The target is XoxI from Nocardiaceae: MSVKMTINESKRYSVSAEQIWKLCGAPGEIENWLPAVEKSWMEGDVRYAELAGGAGQARERVTEHDDAGHYYVYDYLDGPLVLKSFSSRFAVVPTADGGSEILWTAEFAADDESEGTELAGAVTGMYQGGLENIADVLGSVQS

The starting nanobody, numbered sequentially along its chain: EVQLVESGGGVVQPGGSLRLSCVASRIGFIIPRMAWYRQTPGNQRDWLATILKKDLTLYADSVKGRFTVSRDNAKNTVYLQMNSLRPEDTALYYCRDIKTGYWGQGTLVTVSS

Structure prediction before any mutation:
């Protein structure tokens, strides 16, 4: 019996939504900020991502891409994780203080809850690592 | 191991310009993602600019329009061009390899009359 898993990750930044989108808004350039991805590129509407540590290659179809709305939506085609019916949305919204917030959400099907929880943990870890690393790319303060 | 070496610091009058360089010490090494920071005594390091693959550049609001980061892959060098310098730009300037987190030793910029 399959179960539906959801991921909802977010992080706020002190820079504008436009600056975040300049970094993140081209899906094929995700290697610039996502530590799990060593190399990425687009072939048509499909993103190819070679994962770090020789972990394999993922392919994802970008189904919506709205530069004015600062979001894109993509489906997982295949890769090292077995993610069934996977869809994800990456969005950037402005915050009242002039900063921004990334909202990175996904859903997928798993064969059972135990497998689903393990897979969701892996995706969540990848998303959290990316959101944290964006702070480094945009200059987290270090002493 | 990779070492980063900043150079080009010095003393300059307000309104002047300087170009800083950051060179990776390992031959054939290209730094795909590099950031510039600066630090004044008693304060944390402030991010200024980042250059990424395909020369995508990002700037802190405090330097946007005055500072430009660029790269010369033939010389394995990343630059920070600083124009319209002000006394508050006086600081020790560092480059940082974003992938490894390694810092250079810094180059001092002093903006004074």
């Amino acid at each position: 019996m399959s179960v539906k898993m959801t991921i909802n990750e977010s992080k706020r930044y002190s820079v504008s939504a436009e600056q975040i989108w300049k970094l993140c808004g081209a899906p094929g350039e995700i290697e610039n900020w996502l530590p799990a991805v060593e190399k990425s590129w687009m072939e048509g509407d499909v993103r190819y991502a070679e994962l770090a540590g020789g972990a394999g290659q993922a392919r994802e179809r970008v189904t919506e891409h709205d530069d004015a709305g600062h979001y894109y939506v993509y489906d997982y085609l295949d890769g090292p994780l077995v993610l069934k019916s996977f869809s994800s949305r990456f969005a950037v919204v402005p915050t009242a203080d002039g900063g921004s917030e990334i909202l990175w959400t996904a859903e997928f099907a798993a064969d059972d809850e135990s497998e689903g929880t393990e897979l969701a943990g892996a995706v969540t870890g990848m998303y959290q690592g990316g959101l944290e690393n964006i702070a480094d790319v945009l200059g987290s303060v270090q002493s | 191991e990779v070492q980063l070496v900043e150079s080009g610091g010095g003393v300059v009058q307000p309104g002047g310009s300087l170009r800083l360089s950051c060179v990776a010490s390992r031959i054939g090494f290209i730094i795909p993602r590099m950031a510039w920071y600066r630090q004044t005594p008693g304060n944390q390091r402030d991010w200024l600019a980042t250059i990424l693959k395909k020369d995508l550049t990002l700037y802190a609001d405090s330097v946007k329009g005055r500072f430009t980061v660029s790269r010369d892959n033939a010389k394995n060098t990343v630059y920070l061009q600083m124009n319209s310098l002000r006394p508050e730009d006086t600081a020790l300037y560092y480059c940082r390899d974003i992938k490894t987190g390694y810092w250079g030793q810094g180059t001092l910029v002093t903006v004074s009359s």

All structures and binding outcomes described here were predicted, not measured.

The first mutant, L56K in CDR2, appeared beneficial to predicted binding. Leu56 had rested against target Lys22. The lysine instead hydrogen-bonded to that residue's backbone and formed a salt bridge with target Glu29, taking over that partner from binder Lys54. A long, positively charged side chain probably suited this polar patch better than a hydrocarbon did. The mutant became the incumbent.

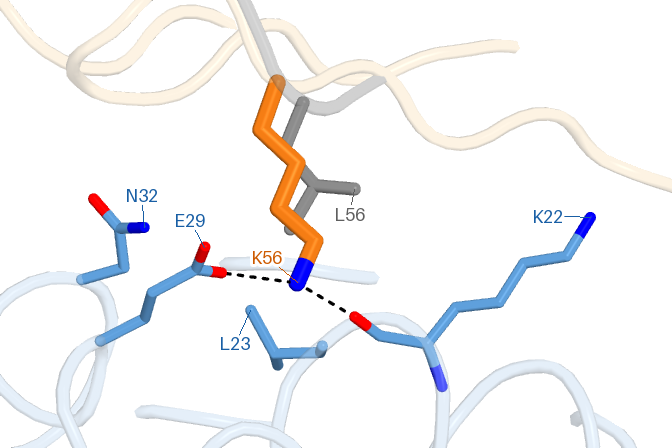
L56K beside target Lys22, Leu23, Glu29 and Asn32, with the old side chain gray, the new one orange and target residues blue. Here and below, any dashes link polar atoms that lie close in one sampled model; a bond that most other predictions lack is treated as absent in the text.

The model suggested that T50F and L58V, both in CDR2, left affinity higher than before. Thr50's hydrogen bond to the backbone of target Val137 gave way to a ring lying against target Leu23, Val137 and Leu138. Val58 kept target Lys22 but no longer reached the two leucines, while binder Tyr37 engaged target Val137 and binder Arg33 paired with target Glu31. Better cover of the hydrophobic patch is a plausible cause, though neither mutation was isolated. Both were kept.

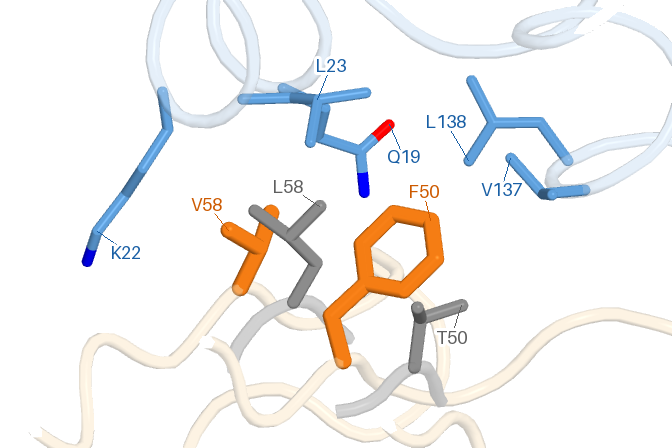
T50F and L58V with target Gln19, Lys22, Leu23, Val137 and Leu138.

With R96T in CDR3, predicted binding went down. Arg96 had formed a salt bridge with target Asp136, whereas threonine made no lasting contact. Binder Lys99 also exchanged its salt bridge to target Glu38 for hydrogen bonds to the target backbone. The lost charge pairing probably outweighed those gains, and Arg96 stayed.

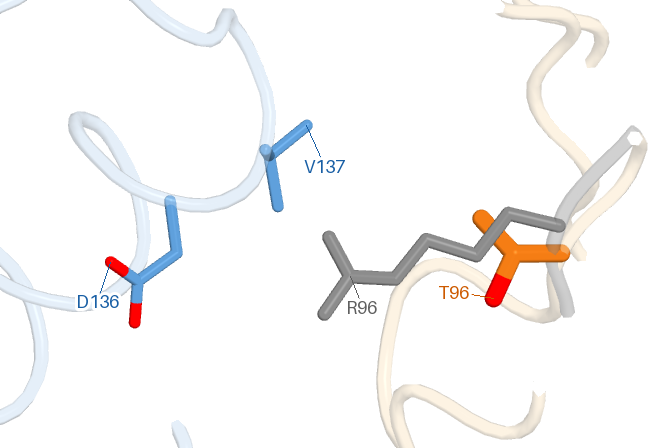
R96T with target Asp136 and Val137.

The computed effect of the CDR2 pair K53Y and K56R on binding was detrimental. Tyr53 still lay against target Glu31, and its backbone bonded to target Asn32, but the lysine's salt bridge to Glu31 was gone. Arg56 preserved the bonds Lys56 had made. That points tentatively to the loss of charge at position 53. Neither mutation was retained.

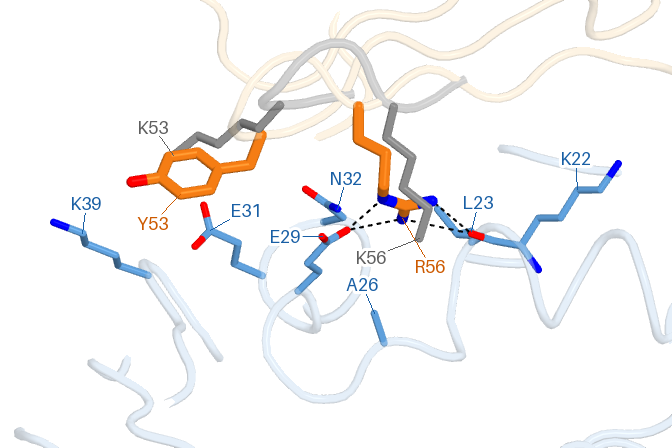
K53Y and K56R near target Lys22, Glu29, Glu31 and Asn32.

The combination of R33N, F50T, K56L and K99T, spanning all three CDRs, appeared highly detrimental to predicted binding. In the incumbent, Arg33, Lys56 and Lys99 had paired with target Glu31, Glu29 and Glu38, respectively, and Phe50 had covered the hydrophobic patch. The mutant could not be placed reliably on the target, so its contacts were unknown and no single mutation could be blamed. The incumbent stood.

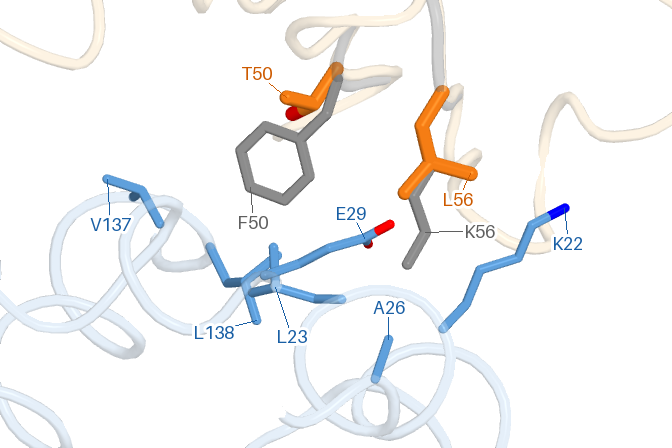
K56L and F50T, laid onto the incumbent's pose, near target Lys22, Leu23, Glu29, Val137 and Leu138.

The model suggested that F50V with K56Y left affinity far lower than before. Val50 held none of the ring's contacts with target Leu23, Val137 and Leu138. Tyr56 only grazed target Lys22, without the backbone hydrogen bond or the bridge to target Glu29. Valine was presumably too short and tyrosine lacked the charge, but their shares of the loss could not be separated. Both were dropped.

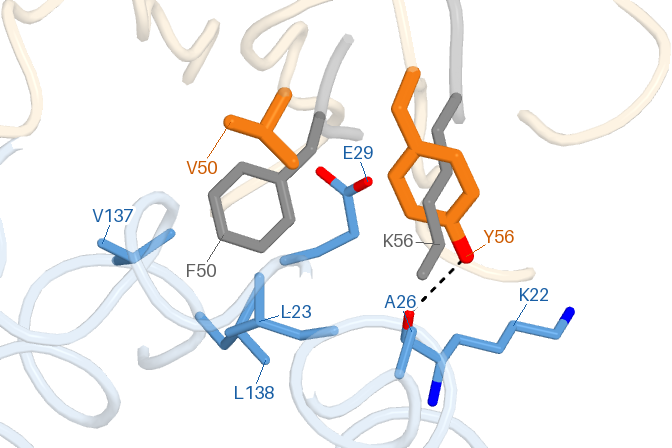
F50V and K56Y with target Lys22, Leu23, Glu29, Val137 and Leu138.

Modelled binding fell with R33G in CDR1 and K56R in CDR2. Glycine gave up Arg33's salt bridge to target Glu31 and its contact with target Asn32, while Arg56 again kept the lysine's bonds. The nanobody shifted, separating its Ile98 from target Val137 and its Lys99 from target Glu38. Removing the side chain at 33 seemed the likelier cause, although K56R was never tested alone. The incumbent was unchanged.

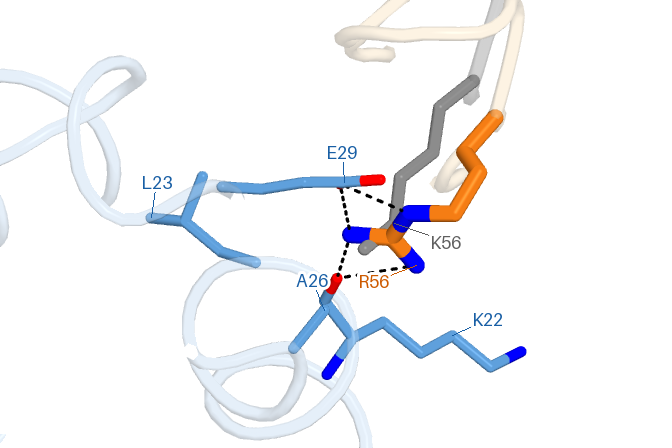
K56R with target Lys22, Leu23, Ala26 and Glu29.

The predicted effect of the reversion K56L alone was strongly detrimental. Leucine merely brushed target Lys22 and could neither bond to its backbone nor pair with target Glu29. New contacts elsewhere, including binder Gln44 against target Gln142, did not compensate. This supported the case for a charged hydrogen-bond donor here, and Lys56 remained.

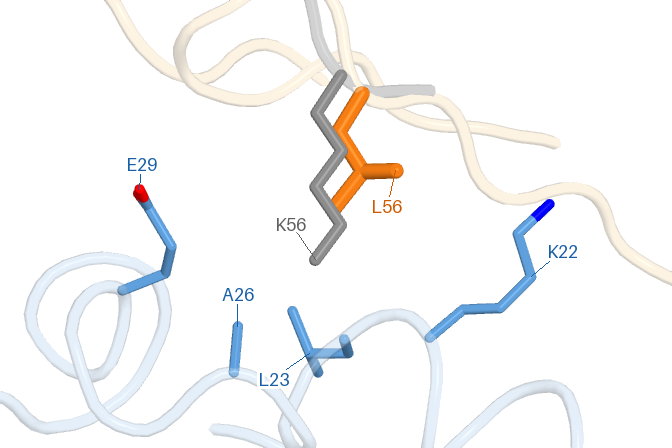
K56L with target Lys22, Leu23, Ala26 and Glu29.

T57Y in CDR2 appeared inconsequential for predicted binding. Neither threonine nor tyrosine made a persistent contact with the target, which probably explains why the extra bulk was tolerated between two interface positions. The mutation was not carried forward.

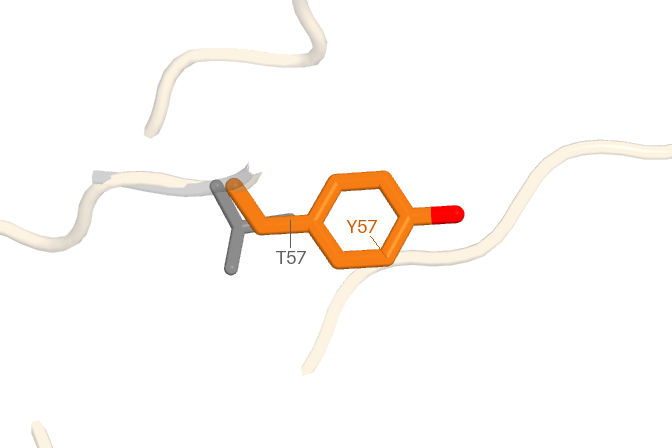
T57Y, with no target residue near enough to be drawn.

The model suggested that V58S in CDR2 left affinity higher than before. Serine lay against target Lys22 as valine had, so the differences were among its neighbors. Binder Phe50 traded target Val137 for Lys22, binder Leu52 reached target Leu23, and binder Arg33 hydrogen-bonded to target Asn32, although binder Lys56 lost its bond to the target backbone. The smaller residue may have let the loop settle differently. This mutant became the incumbent.

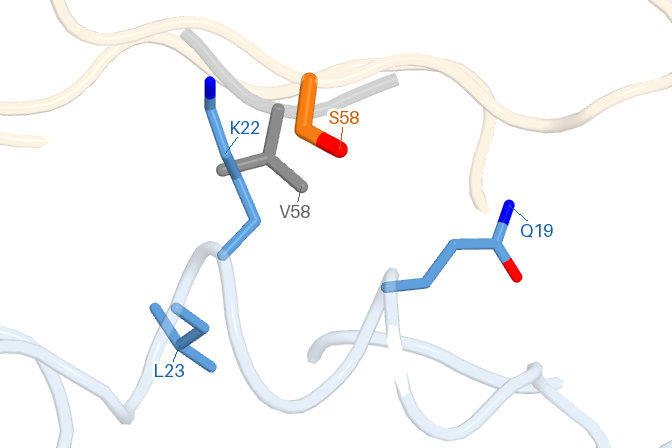
V58S with target Gln19, Lys22 and Leu23.

With L52A in CDR2, expected binding dropped sharply. Leu52 had sat against target Leu23 and Asn32, and the alanine mutant had no dependable bound arrangement. In this sequence, the leucine's bulk apparently helped to seat the loop, and it was retained.

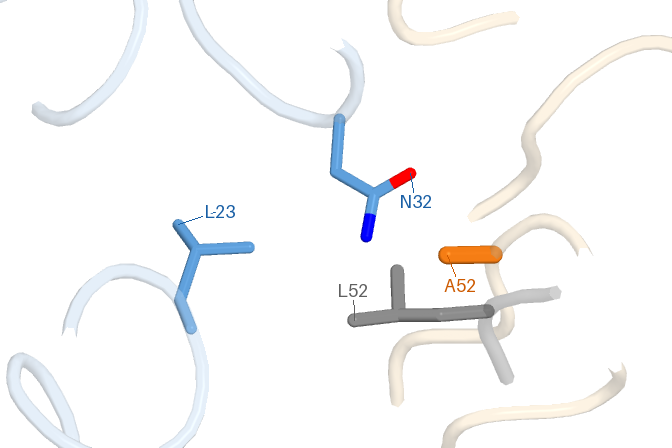
L52A with target Leu23 and Asn32.

The computed effect of D55G in CDR2 on binding was favorable. Neither residue held a contact with the target. Elsewhere, binder Arg33 settled against target Glu31 and binder Trp47 against target Gln19, while binder Lys56 regained the backbone of target Lys22 but lost its bridge to Glu29. Glycine may have eased the turn, or removing a negative charge may have helped near an acidic surface; the contacts did not settle the matter. Gly55 joined the incumbent.

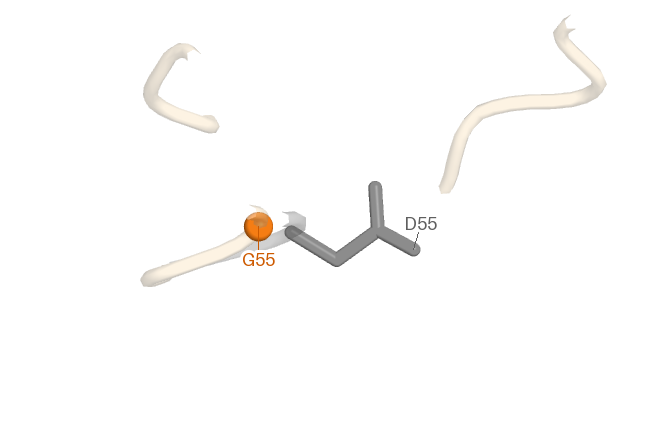
D55G, with no target residue close enough to show.

I31L in CDR1 appeared detrimental to predicted binding. Neither isomer engaged the target steadily, but nearby binder Arg33 lost its packing against target Glu31 and its hydrogen bond to target Asn32, and binder Trp47 left target Gln19. The altered branching may have acted indirectly, through the shape of the loop. Ile31 was kept.

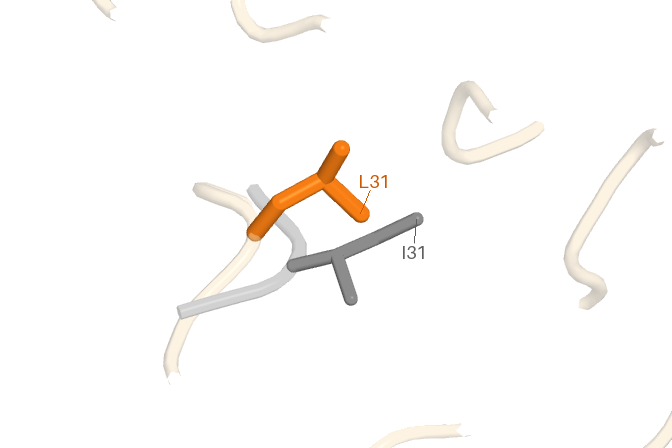
I31L, with no target residue within drawing range.

The model suggested that R33N with S58V left affinity much lower than before. Asn33 kept a hydrogen bond to target Asn32 but lost the arginine's hold on target Glu31. Ser58 had by now acquired a hydrogen bond to target Gln19, which valine replaced with simple packing. Binder Tyr37, Trp47 and Phe50 also shed contacts, and salt bridges from binder Lys56 and Arg96 did not make up the difference. The pair was rejected.

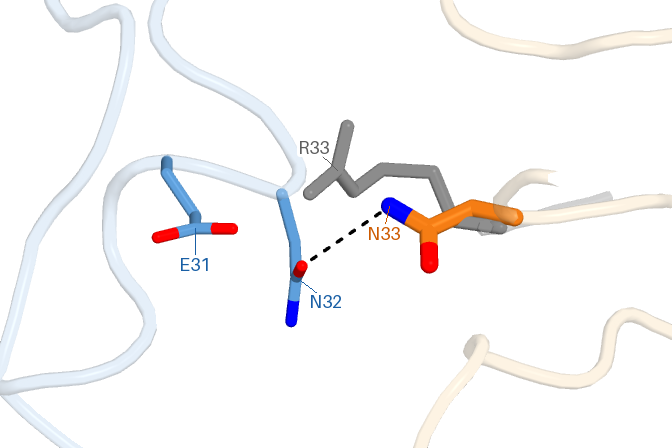
R33N with target Glu31 and Asn32.

With R33N alone, predicted binding went down. Asparagine stayed bonded to target Asn32, but the salt bridge to target Glu31 disappeared, and binder Leu52 came away from target Leu23 and Asn32. The decline was smaller than for the pair, implying that S58V had contributed there. The incumbent kept Arg33.

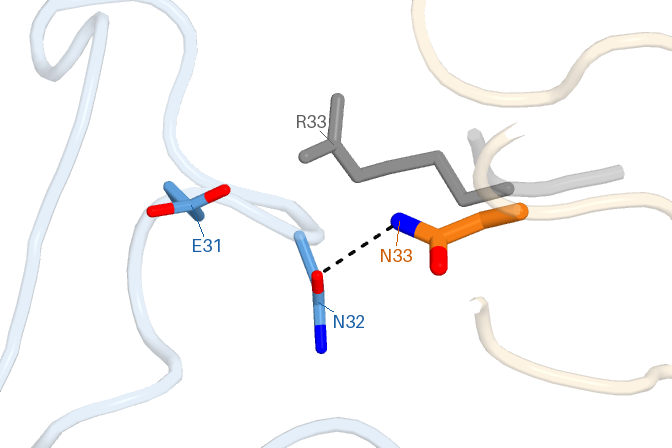
The single mutation R33N beside target Glu31 and Asn32.

The modelled effect of S58V alone on binding was severely detrimental. Valine touched target Gln19 and Lys22 but had no hydroxyl to bond with the glutamine. Binder Trp47 again left target Gln19, and binder Phe50 left target Lys22. In these surroundings, a small polar residue seemed to help its neighbors fit, and Ser58 stayed.

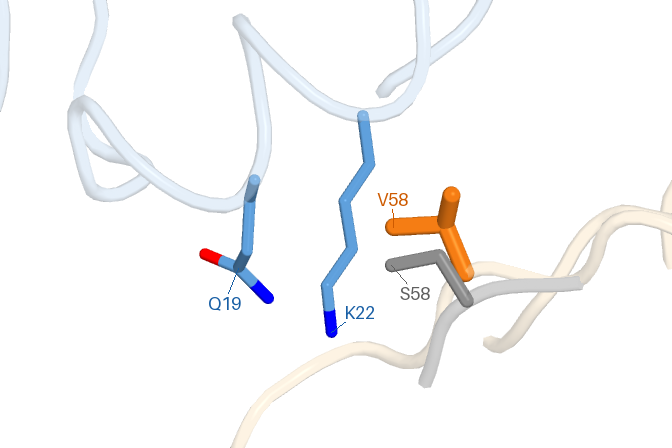
S58V with target Gln19 and Lys22.

Together, R33N, L52A, S58V and the CDR3 mutation T100N appeared beneficial to predicted binding, even though each of the first three had been harmful alone. Asn33 gave up target Glu31 and bonded to the backbone of target Asn32, which Ala52 only skimmed. Val58 lost the serine's hydrogen bond but lay against target Gln19, Lys22 and Leu23, the last vacated by binder Leu52. Position 100 had no stable contact before or after. In the framework, Tyr37 reached target Val141, and Trp47 met target Val15 and formed a backbone-to-backbone hydrogen bond with target Gly139. The mutations may jointly have allowed a different fit, but the contacts did not fully explain the reversal, and none could be credited individually. All four were kept.

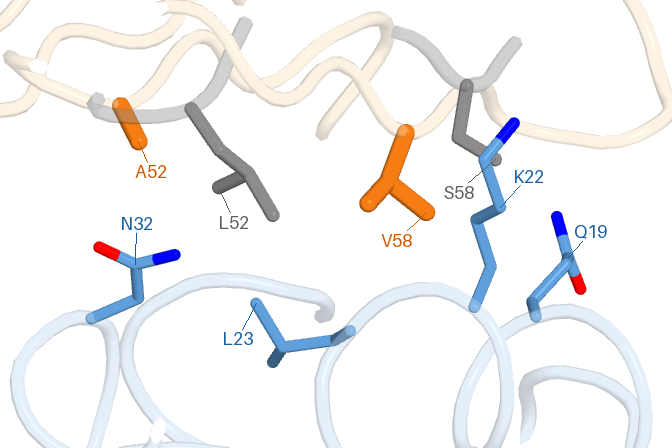
S58V and L52A with target Gln19, Lys22, Leu23 and Asn32.

That mutant was the best design overall and was predicted to bind far better than the starting nanobody, from which it differed by R33N, T50F, L52A, D55G, L56K, L58V and T100N.

Its sequence: EVQLVESGGGVVQPGGSLRLSCVASRIGFIIPNMAWYRQTPGNQRDWLAFIAKKGKTVYADSVKGRFTVSRDNAKNTVYLQMNSLRPEDTALYYCRDIKNGYWGQGTLVTVSS

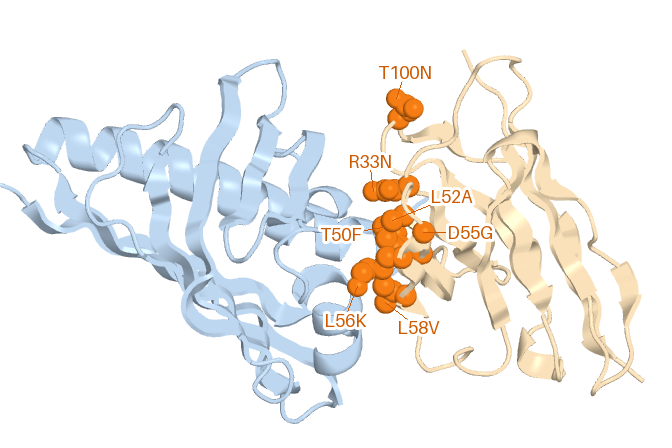
The whole final complex, with the target pale blue, the binder pale orange and side chains that differ from the start as orange spheres.

Against XoxI, the predictions favored a binder that covers the hydrophobic patch at target Leu23, Val137 and Leu138 and offers positive charges to the acidic residues around it. The patch was best served by an aromatic ring at binder position 50, supported by Trp47 and Ile98. The clearest charge preferences were lysine at 56, facing target Glu29 and the Lys22 backbone, and arginine at 96, facing target Asp136. In the final complex, binder Lys54 and Lys99 also paired with target Glu31 and Glu38, and framework Tyr37, Gln44 to Trp47 and Trp103 held the target's tail from Gly139 to Ser143, though none of these was mutated on its own. Away from direct contact, glycine was preferred at binder position 55 and isoleucine at 31, while 57 tolerated tyrosine.

The predictions argued against uncharged replacements at binder positions 56 and 96 and, less certainly, against a small residue at 50. Positions 33, 52 and 58 are best treated as a set. Arg33, Leu52 and Ser58 suited one another, whereas Asn33, Ala52 and Val58 were favored over them only when introduced together, with Asn100. Moving piecemeal from the first set toward the second is expected to weaken binding.